# Nanobody swaps against a Vibrio DUF4393 protein

The target is a DUF4393 domain-containing protein from Vibrio, possibly just one domain of it. Its site is largely helical and takes in a mostly nonpolar patch beside a lysine, an acidic stretch running into a loop, and a helix carrying an exposed tyrosine.

Target sequence: MIPEVLSAVSSEKGLLTQIYTDLAKPGVSQVGAALGSVLGLGNTLLIPITLLNEKGRCVLQKNMESYKEQLKHETQDRIAEVPPEVGVPVLEKLTYVTNDEISELYVNLLAKASTHQSNDLAHPAFTRVIDSLSPDEAKILKALYLKNSVPFVDFIISNQDGTYRTLSMSVTNIPDIVELQNAGNIRAYLSNLESLGILNARRDIWSTDDSVYEQLDASYRPPGVTLDSGQKQNYNKGIFEITDFGKLFIIACCRKLNT

Starting nanobody: QVQLVESGGGLVQAGGSLRLSCAASGSILRIIAMGWYRQAPGKQRELVAVIMRRGRIRYADSVEGRSTISSDNAKNTVYLQLSSLKPEDTAVYYCNAWVTLSPESLDVDDYWGQGTQVTVSS

Folding the sequences together gives this model.
Amino acid sequence: MIPEVLSAVSSEKGLLTQIYTDLAKPGVSQVGAALGSVLGLGNTLLIPITLLNEKGRCVLQKNMESYKEQLKHETQDRIAEVPPEVGVPVLEKLTYVTNDEISELYVNLLAKASTHQSNDLAHPAFTRVIDSLSPDEAKILKALYLKNSVPFVDFIISNQDGTYRTLSMSVTNIPDIVELQNAGNIRAYLSNLESLGILNARRDIWSTDDSVYEQLDASYRPPGVTLDSGQKQNYNKGIFEITDFGKLFIIACCRKLNT
Amino acid sequence: QVQLVESGGGLVQAGGSLRLSCAASGSILRIIAMGWYRQAPGKQRELVAVIMRRGRIRYADSVEGRSTISSDNAKNTVYLQLSSLKPEDTAVYYCNAWVTLSPESLDVDDYWGQGTQVTVSS
């Protein structure tokens, strides 16, 4: 039962030991403690048996090489032990995540958790945030670095009495700036990022720079709208606020160590 | 640095046509959109037409049906054809471009030409 899993993981020639030996042998002593600590979590915490096949080994080794590359300039006195609540979930994901946009986020988080200067950025919730992202959402988050907000408009038809109906909501220029594979999903992406606590849609405040809203209107106003007498096509202003949690996530996961 | 150079303005009789052009030059990673705005004396600057990198086009209501915007992406140039010109079209016409300088940022820089005068006589 459990002894067979422990035997496969704990052997001198076990998968995790081989990966450590292959990556550490070229004299990378400054990262050897970090590699040993992280891969040792796999031995201690009974990582799923799928790590024993050749595909899982190759995927994990590729991702751990990326991890090693981020730490190559760190001095040994700066290397910290990765907490299991971060290291175990990340290590498990790195056995099978092949998409570069997503694997980079896990590797960045692991690298941040591995140094004394940055391990306060490695919030344990961040692995589950990454679990909930598509590659397109990872690209969007990367582009939000150092932003406080992103302006948006709701397009409306207003009546003379001041009432209105909405034609489209939460329109941004993101799909034209970020190279999204599925740009038509932008509203679902923004909704997901809001549900994850990264973005907060605000319609009670907006940017004081009217030109950003004029540009959104110029570029994205819905065509072919029929207006009754006294109606106007217009828009309401808003912003997506990047939350404190979102800013921390972007620094921890969307940026490489020391960048 | 991005520069926008307009040409094609001038004096035209009502009912006539004009073709404006705008060439973008300089250190450009990507042009997101190019377009034309105009400002008549005593009025606010208003959109005339915009063409997006992906081909989407928008015209202001005041010129729809009598204007055509097009682009030559090889030359980073946008053209505006105005026909059935009216005295109300008299304005300074400005070329505008939205440009990104970095593939990993939402920063979009706004560039404007110096403007070209269009005068429509009755």

All structures and binding changes here are computed predictions, not measurements. Numbering is sequential along each chain rather than by an antibody scheme, so residues up to 122 are the binder's and higher ones named here are the target's. Each step alters the baseline, the best design so far.

## Step 1: R56->T

Q: In CDR2, R56 packs on target Y220 and hydrogen-bonds to the R221 backbone. Is R56->T predicted to be enhancing, neutral or detrimental?

A: Detrimental, so R56 stays. The variant has no reliable pose, leaving the cause uncertain, though threonine may be too short for both contacts.

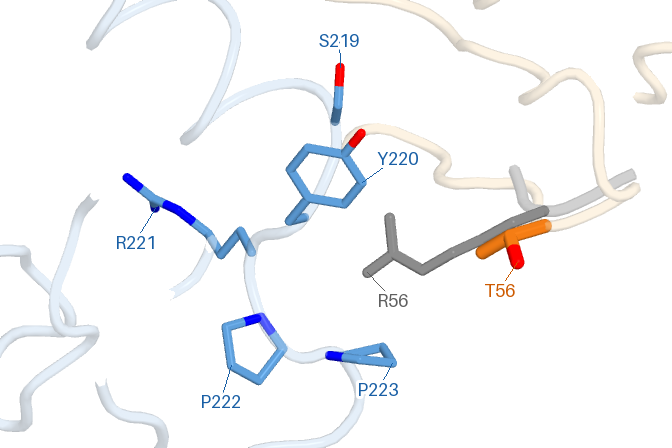
R56->T near target Y220 and R221, with the old side chain gray, the new one orange and target residues blue. In every panel, a dashed line is a polar contact in that particular model; only those that persist from model to model count as bonds in the text.

## Step 2: A33->T

Q: A33 in CDR1 has no consistent target contact. Would A33->T disrupt predicted binding?

A: No, it looks undisturbed, and the baseline stands. T33 only grazes Q215 and S219. Binder N96 replaces D110 as a hydrogen-bond partner of Q215, perhaps an even trade.

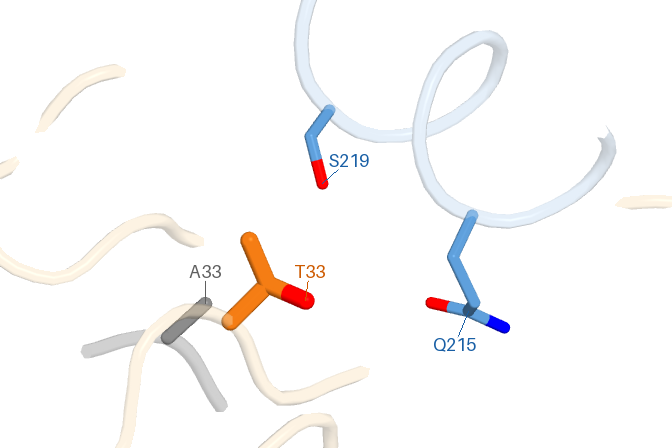
A33->T with target Q215 and S219.

## Step 3: D110->Y

Q: D110 in CDR3 hydrogen-bonds to target Q215. Imagine a binder differing only by D110->Y. How would its predicted affinity compare?

A: Roughly unchanged, so D110 stays. The tyrosine rests on V212 and Q215, N96 bonds to Q215, and L106 gains contacts with A143 and K147. These additions bring no clear benefit.

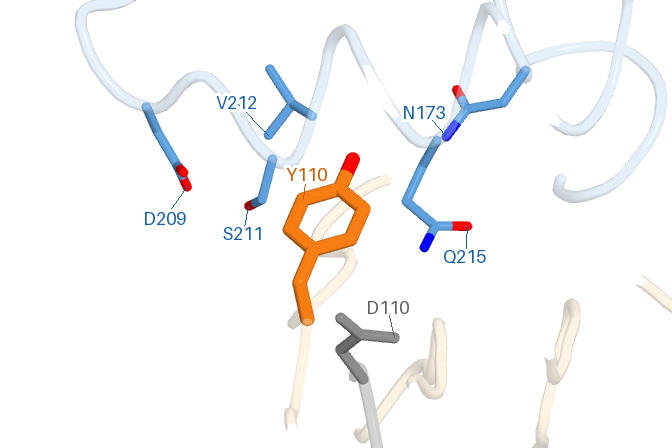
D110->Y near target V212 and Q215.

## Step 4: M52->L

Q: M52 in CDR2 lies against target S219 and Y220. How would you classify the modelled effect of M52->L?

A: Enhancing, and it joins the baseline. Leucine keeps both contacts and adds D176. R53 gains a hydrogen bond to the D176 backbone and W98 reaches S211, though D110 loses its bond to Q215. The branched, less flexible side chain probably seats CDR2 more snugly.

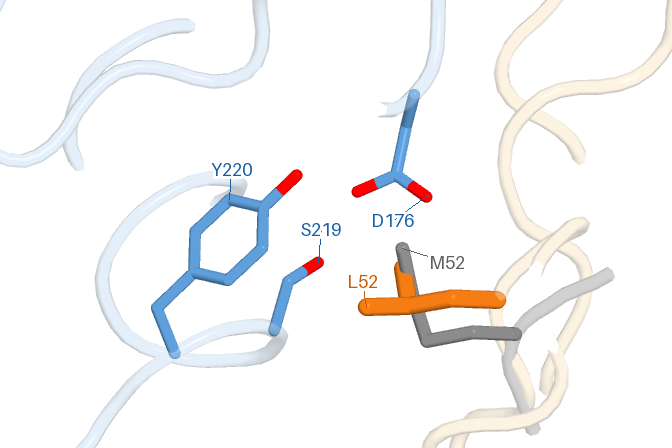
M52->L with target D176, S219 and Y220.

## Step 5: R53->S, R54->S, E104->G

Q: R53 bonds to the D176 backbone and forms a salt bridge with E179, while R54 packs on P175 and D176. In CDR3, E104 pairs with target R255. Would R53->S, R54->S and E104->G together disrupt modelled binding?

A: Yes, and they are dropped. S54 hydrogen-bonds to D176, but S53 and G104 only brush the target. Losing two salt bridges may explain it, though no single swap can be blamed from this step.

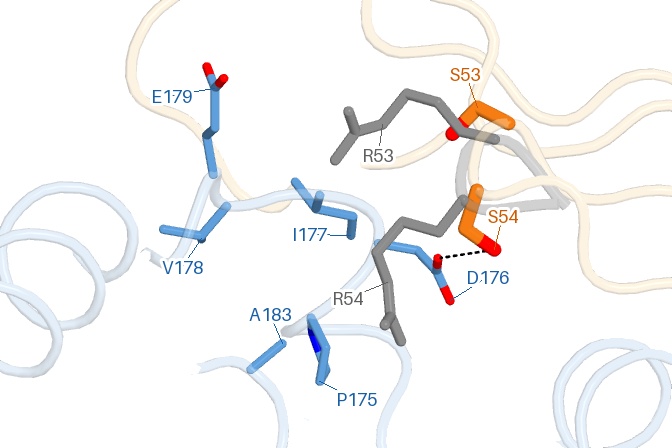
R53->S and R54->S beside target P175, D176 and E179.

## Step 6: R53->S

Q: Suppose the only swap is R53->S, at the residue holding target D176 and E179. How would predicted affinity compare?

A: Lower, so R53 stays. Serine makes no stable contact, and L52, R54 and W98 each lose a packing partner. The arginine's reach and charge seem to anchor the surrounding interface.

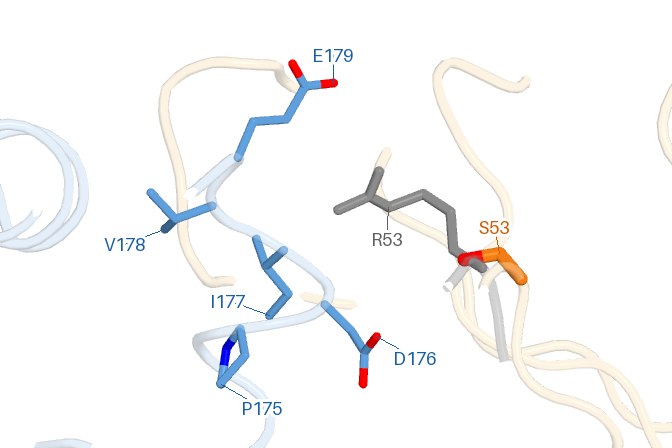
R53->S near target D176 and E179.

## Step 7: L52->R

Q: L52 sits against target D176, S219 and Y220. Is L52->R computed to enhance binding, harm it or do neither?

A: It harms it, and L52 stays. R52 forms a salt bridge with D176 and still packs on S219 and Y220, but R53 loses its backbone bond and R54 leaves P175. Another long cation probably unsettles its arginine neighbours.

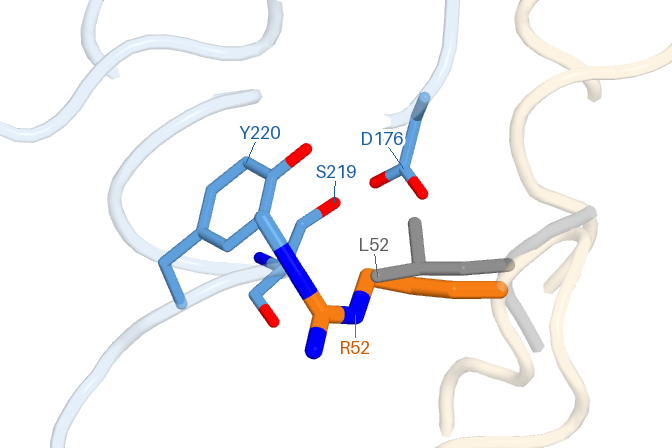
L52->R with target D176, S219 and Y220.

## Step 8: R54->N, R58->N, E104->G

Q: R54 rests on P175 and D176, and E104 pairs with R255. R58 in CDR2 bonds to the D217 and A218 backbones and packs on A218 and the like-charged R221. Would R54->N, R58->N and E104->G disrupt predicted binding?

A: Yes, so the baseline holds. N54 bonds to D176 and N58 to the A218 backbone, while G104 hardly meets the target. R53's bridge to E179 and L52's contact with D176 disappear, suggesting a looser hold on the acidic stretch.

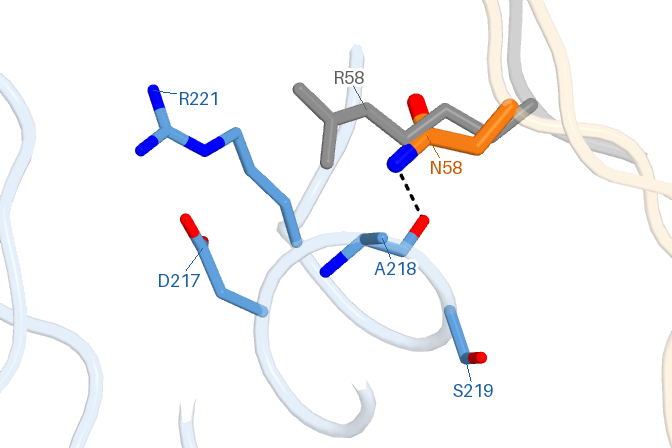
R58->N beside target D217, A218 and R221.

## Step 9: R53->E

Q: Picture the baseline with only R53->E, opposite R53's partners D176 and E179. What affinity is expected?

A: Far lower, and the swap is discarded. E53 has no lasting contact, and I32, R54 and W98 lose packing. Repulsion from the target's acids likely explains why glutamate fares worse than serine.

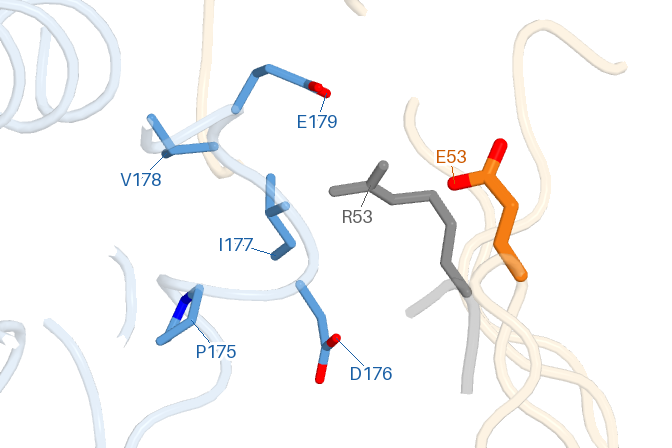
R53->E near target D176 and E179.

## Step 10: S105->L

Q: S105 in CDR3 skims target A143 and I177. Is the predicted effect of S105->L enhancing, neutral or detrimental?

A: Neutral, so S105 stays. Leucine packs on Y145, W98 reaches V212, and the L106 backbone bonds to K147. The contacts do not explain why nothing is gained.

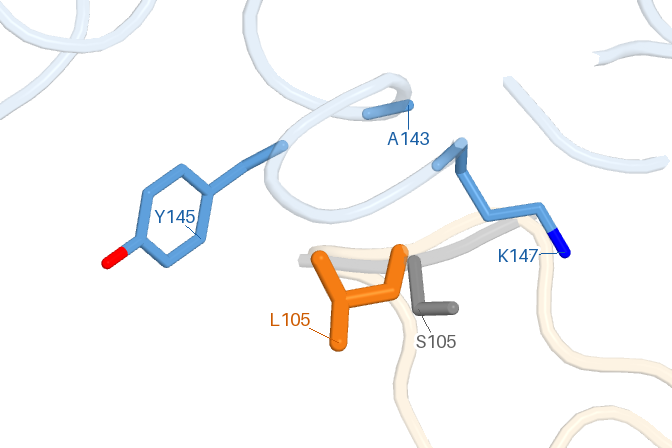
S105->L with target A143, Y145 and K147.

## Step 11: E104->N

Q: Would E104->N, at the binder's salt bridge to target R255, disrupt computed binding?

A: No, it looks undisturbed, and the baseline stands. N104 merely grazes K142 and A143. The lost bridge seems dispensable, perhaps because water competes for exposed charges.

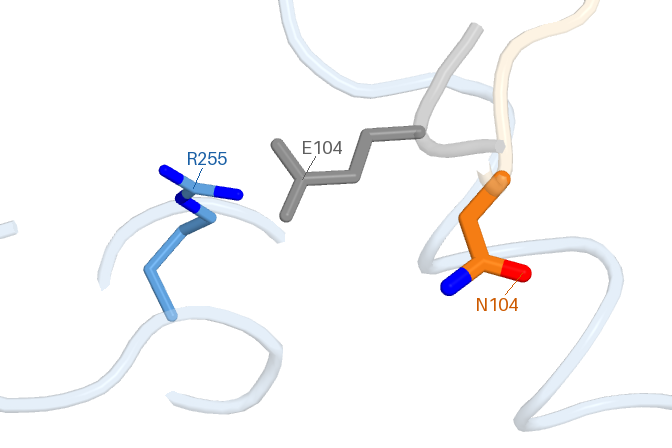
E104->N with target R255.

## Step 12: R53->S, R54->S, R58->N

Q: R53 and R54 engage target P175, D176 and E179, while R58 contacts D217, A218 and R221. How would predicted affinity compare with R53->S, R54->S and R58->N?

A: Lower, and none is kept. S54 and R30 bond to D176 and N58 to A218, but S53 scarcely touches the target. R53->S is harmful alone and could account for the decline.

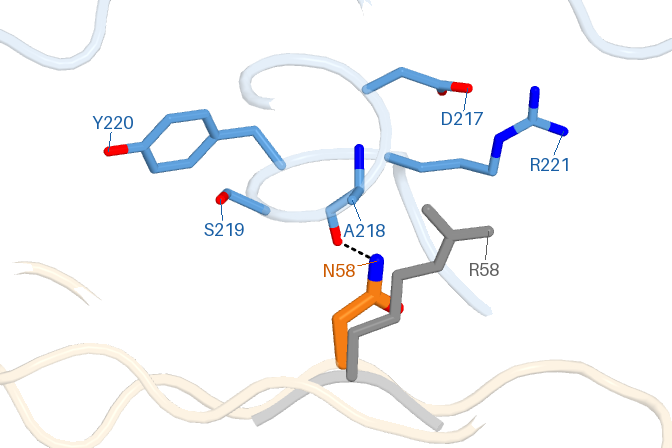
R58->N near target D217, A218 and R221.

## Step 13: V108->L

Q: V108 in CDR3 packs on target I177. How would you classify the modelled effect of V108->L?

A: Enhancing, and it enters the baseline. L108 keeps the same partner, while L106 gains packing on K147. The extra carbon plausibly fills out the nonpolar contact with I177.

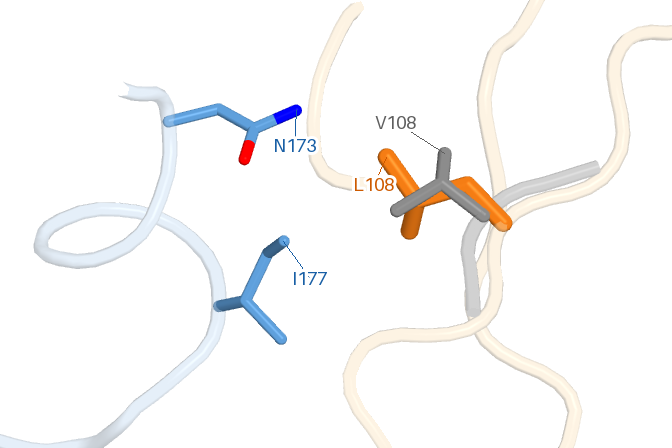
V108->L with target N173 and I177.

## Step 14: A33->T

Q: In this baseline, A33 lightly touches target Q215 and S219. Would A33->T disrupt predicted binding here?

A: No, it looks unaffected, and A33 stays. Threonine touches the same pair just as lightly, and R54 gains a bridge to E179. Either small residue seems to fit.

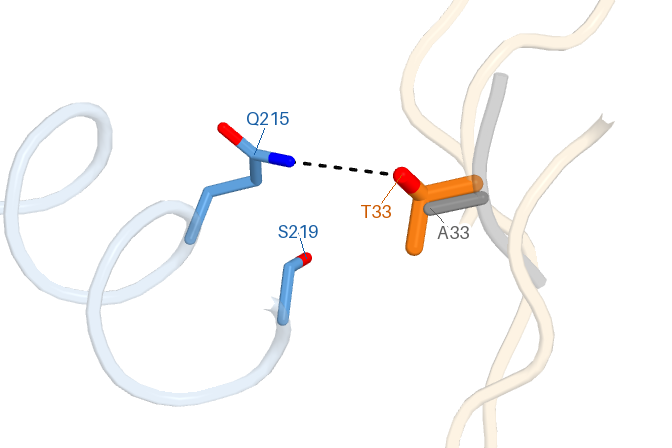
A33->T beside target Q215 and S219.

## Step 15: M34->R, R58->N, V99->I

Q: M34 in CDR1 and V99 in CDR3 make no regular target contact. R58 bonds to the D217 and A218 backbones and lies close to R221. Imagine M34->R, R58->N and V99->I together. How would predicted affinity compare?

A: Higher, and all three are carried forward. N58 keeps the A218 bond, W98 gains V212, and R34 and I99 remain out of contact. Relieving repulsion from R221 may help, as may indirect loop changes. No swap is isolated, however, and R58->N also appears in two predicted weaker combinations.

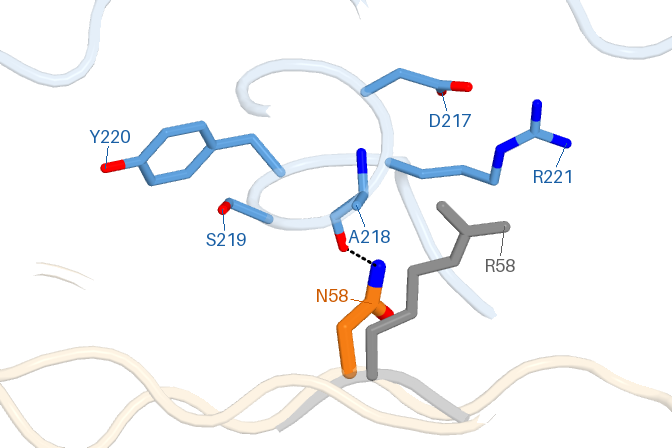
R58->N with target A218 and R221.

## Step 16: S105->T

Q: S105 still skims target A143 and I177. Is S105->T predicted to be enhancing, neutral or detrimental?

A: Neutral, so S105 stays. Threonine is equally marginal. N58 gains bonds to the S219 and R221 backbones, while W98 leaves V212. As with leucine, this position seems to matter little.

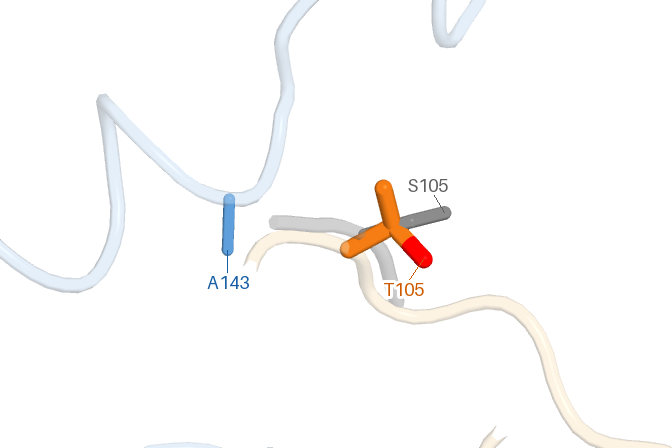
S105->T with target A143.

## Step 17: L52->E, R53->I, N58->E

Q: L52 packs on D176, S219 and Y220, R53 holds D176 and E179, and N58 bonds to A218. Would L52->E, R53->I and N58->E disrupt modelled binding?

A: Yes, severely, and they are dropped. No trustworthy pose emerges, so the reason is tentative: the swaps remove R53's charge and add acids near target D176 and D217.

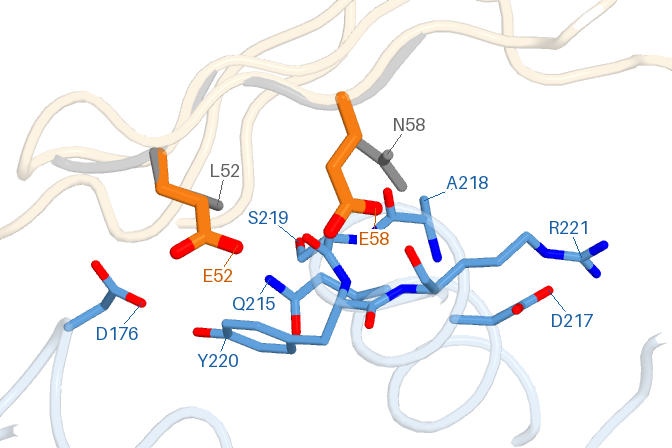
L52->E and N58->E, laid onto the earlier design's pose, near target D176, D217 and Y220.

## The final design

The best design comes from step 15 and carries M34->R, M52->L, R58->N, V99->I and V108->L. It is predicted to bind far better than the start, with a confidently modelled interface.

Final nanobody: QVQLVESGGGLVQAGGSLRLSCAASGSILRIIARGWYRQAPGKQRELVAVILRRGRINYADSVEGRSTISSDNAKNTVYLQLSSLKPEDTAVYYCNAWITLSPESLDLDDYWGQGTQVTVSS

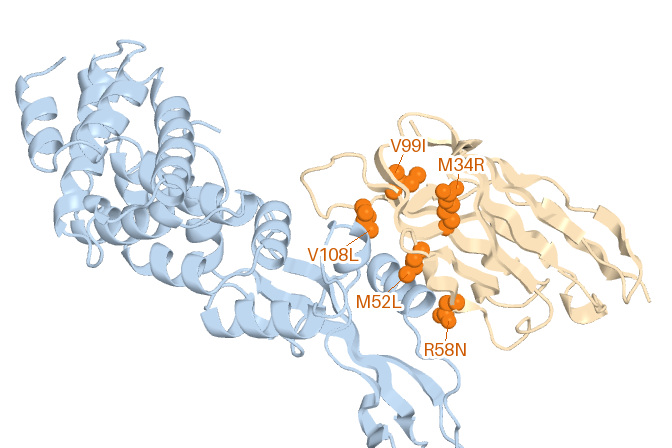
The final complex, with the target pale blue, the binder pale orange and side chains that differ from the start as orange spheres.

## What this target wants

The predictions favor positive charge facing target D176 and E179. Binder R53 has the clearest support, with R30 also bridging E179 and R54 resting on D176. Next door, position 52 does best with leucine against D176, S219 and Y220. Arginine beats threonine at 56, where it lies on Y220, and neutral asparagine at 58 bonds to the A218 backbone, though its own benefit is unproven.

Around target I177, the predictions favor nonpolar packing, with leucine preferred to valine at 108 and I32 and L106 alongside. L47 on A218, W98 on S211, V212 and Q215, and D107 paired with K147 complete the modelled interface, but are never varied.

The swaps tried at 33, 104, 105 and 110 make little predicted difference on their own. The predictions argue against shortening R53 or R56, putting arginine at 52 and, above all, placing an acid opposite the target's acidic stretch.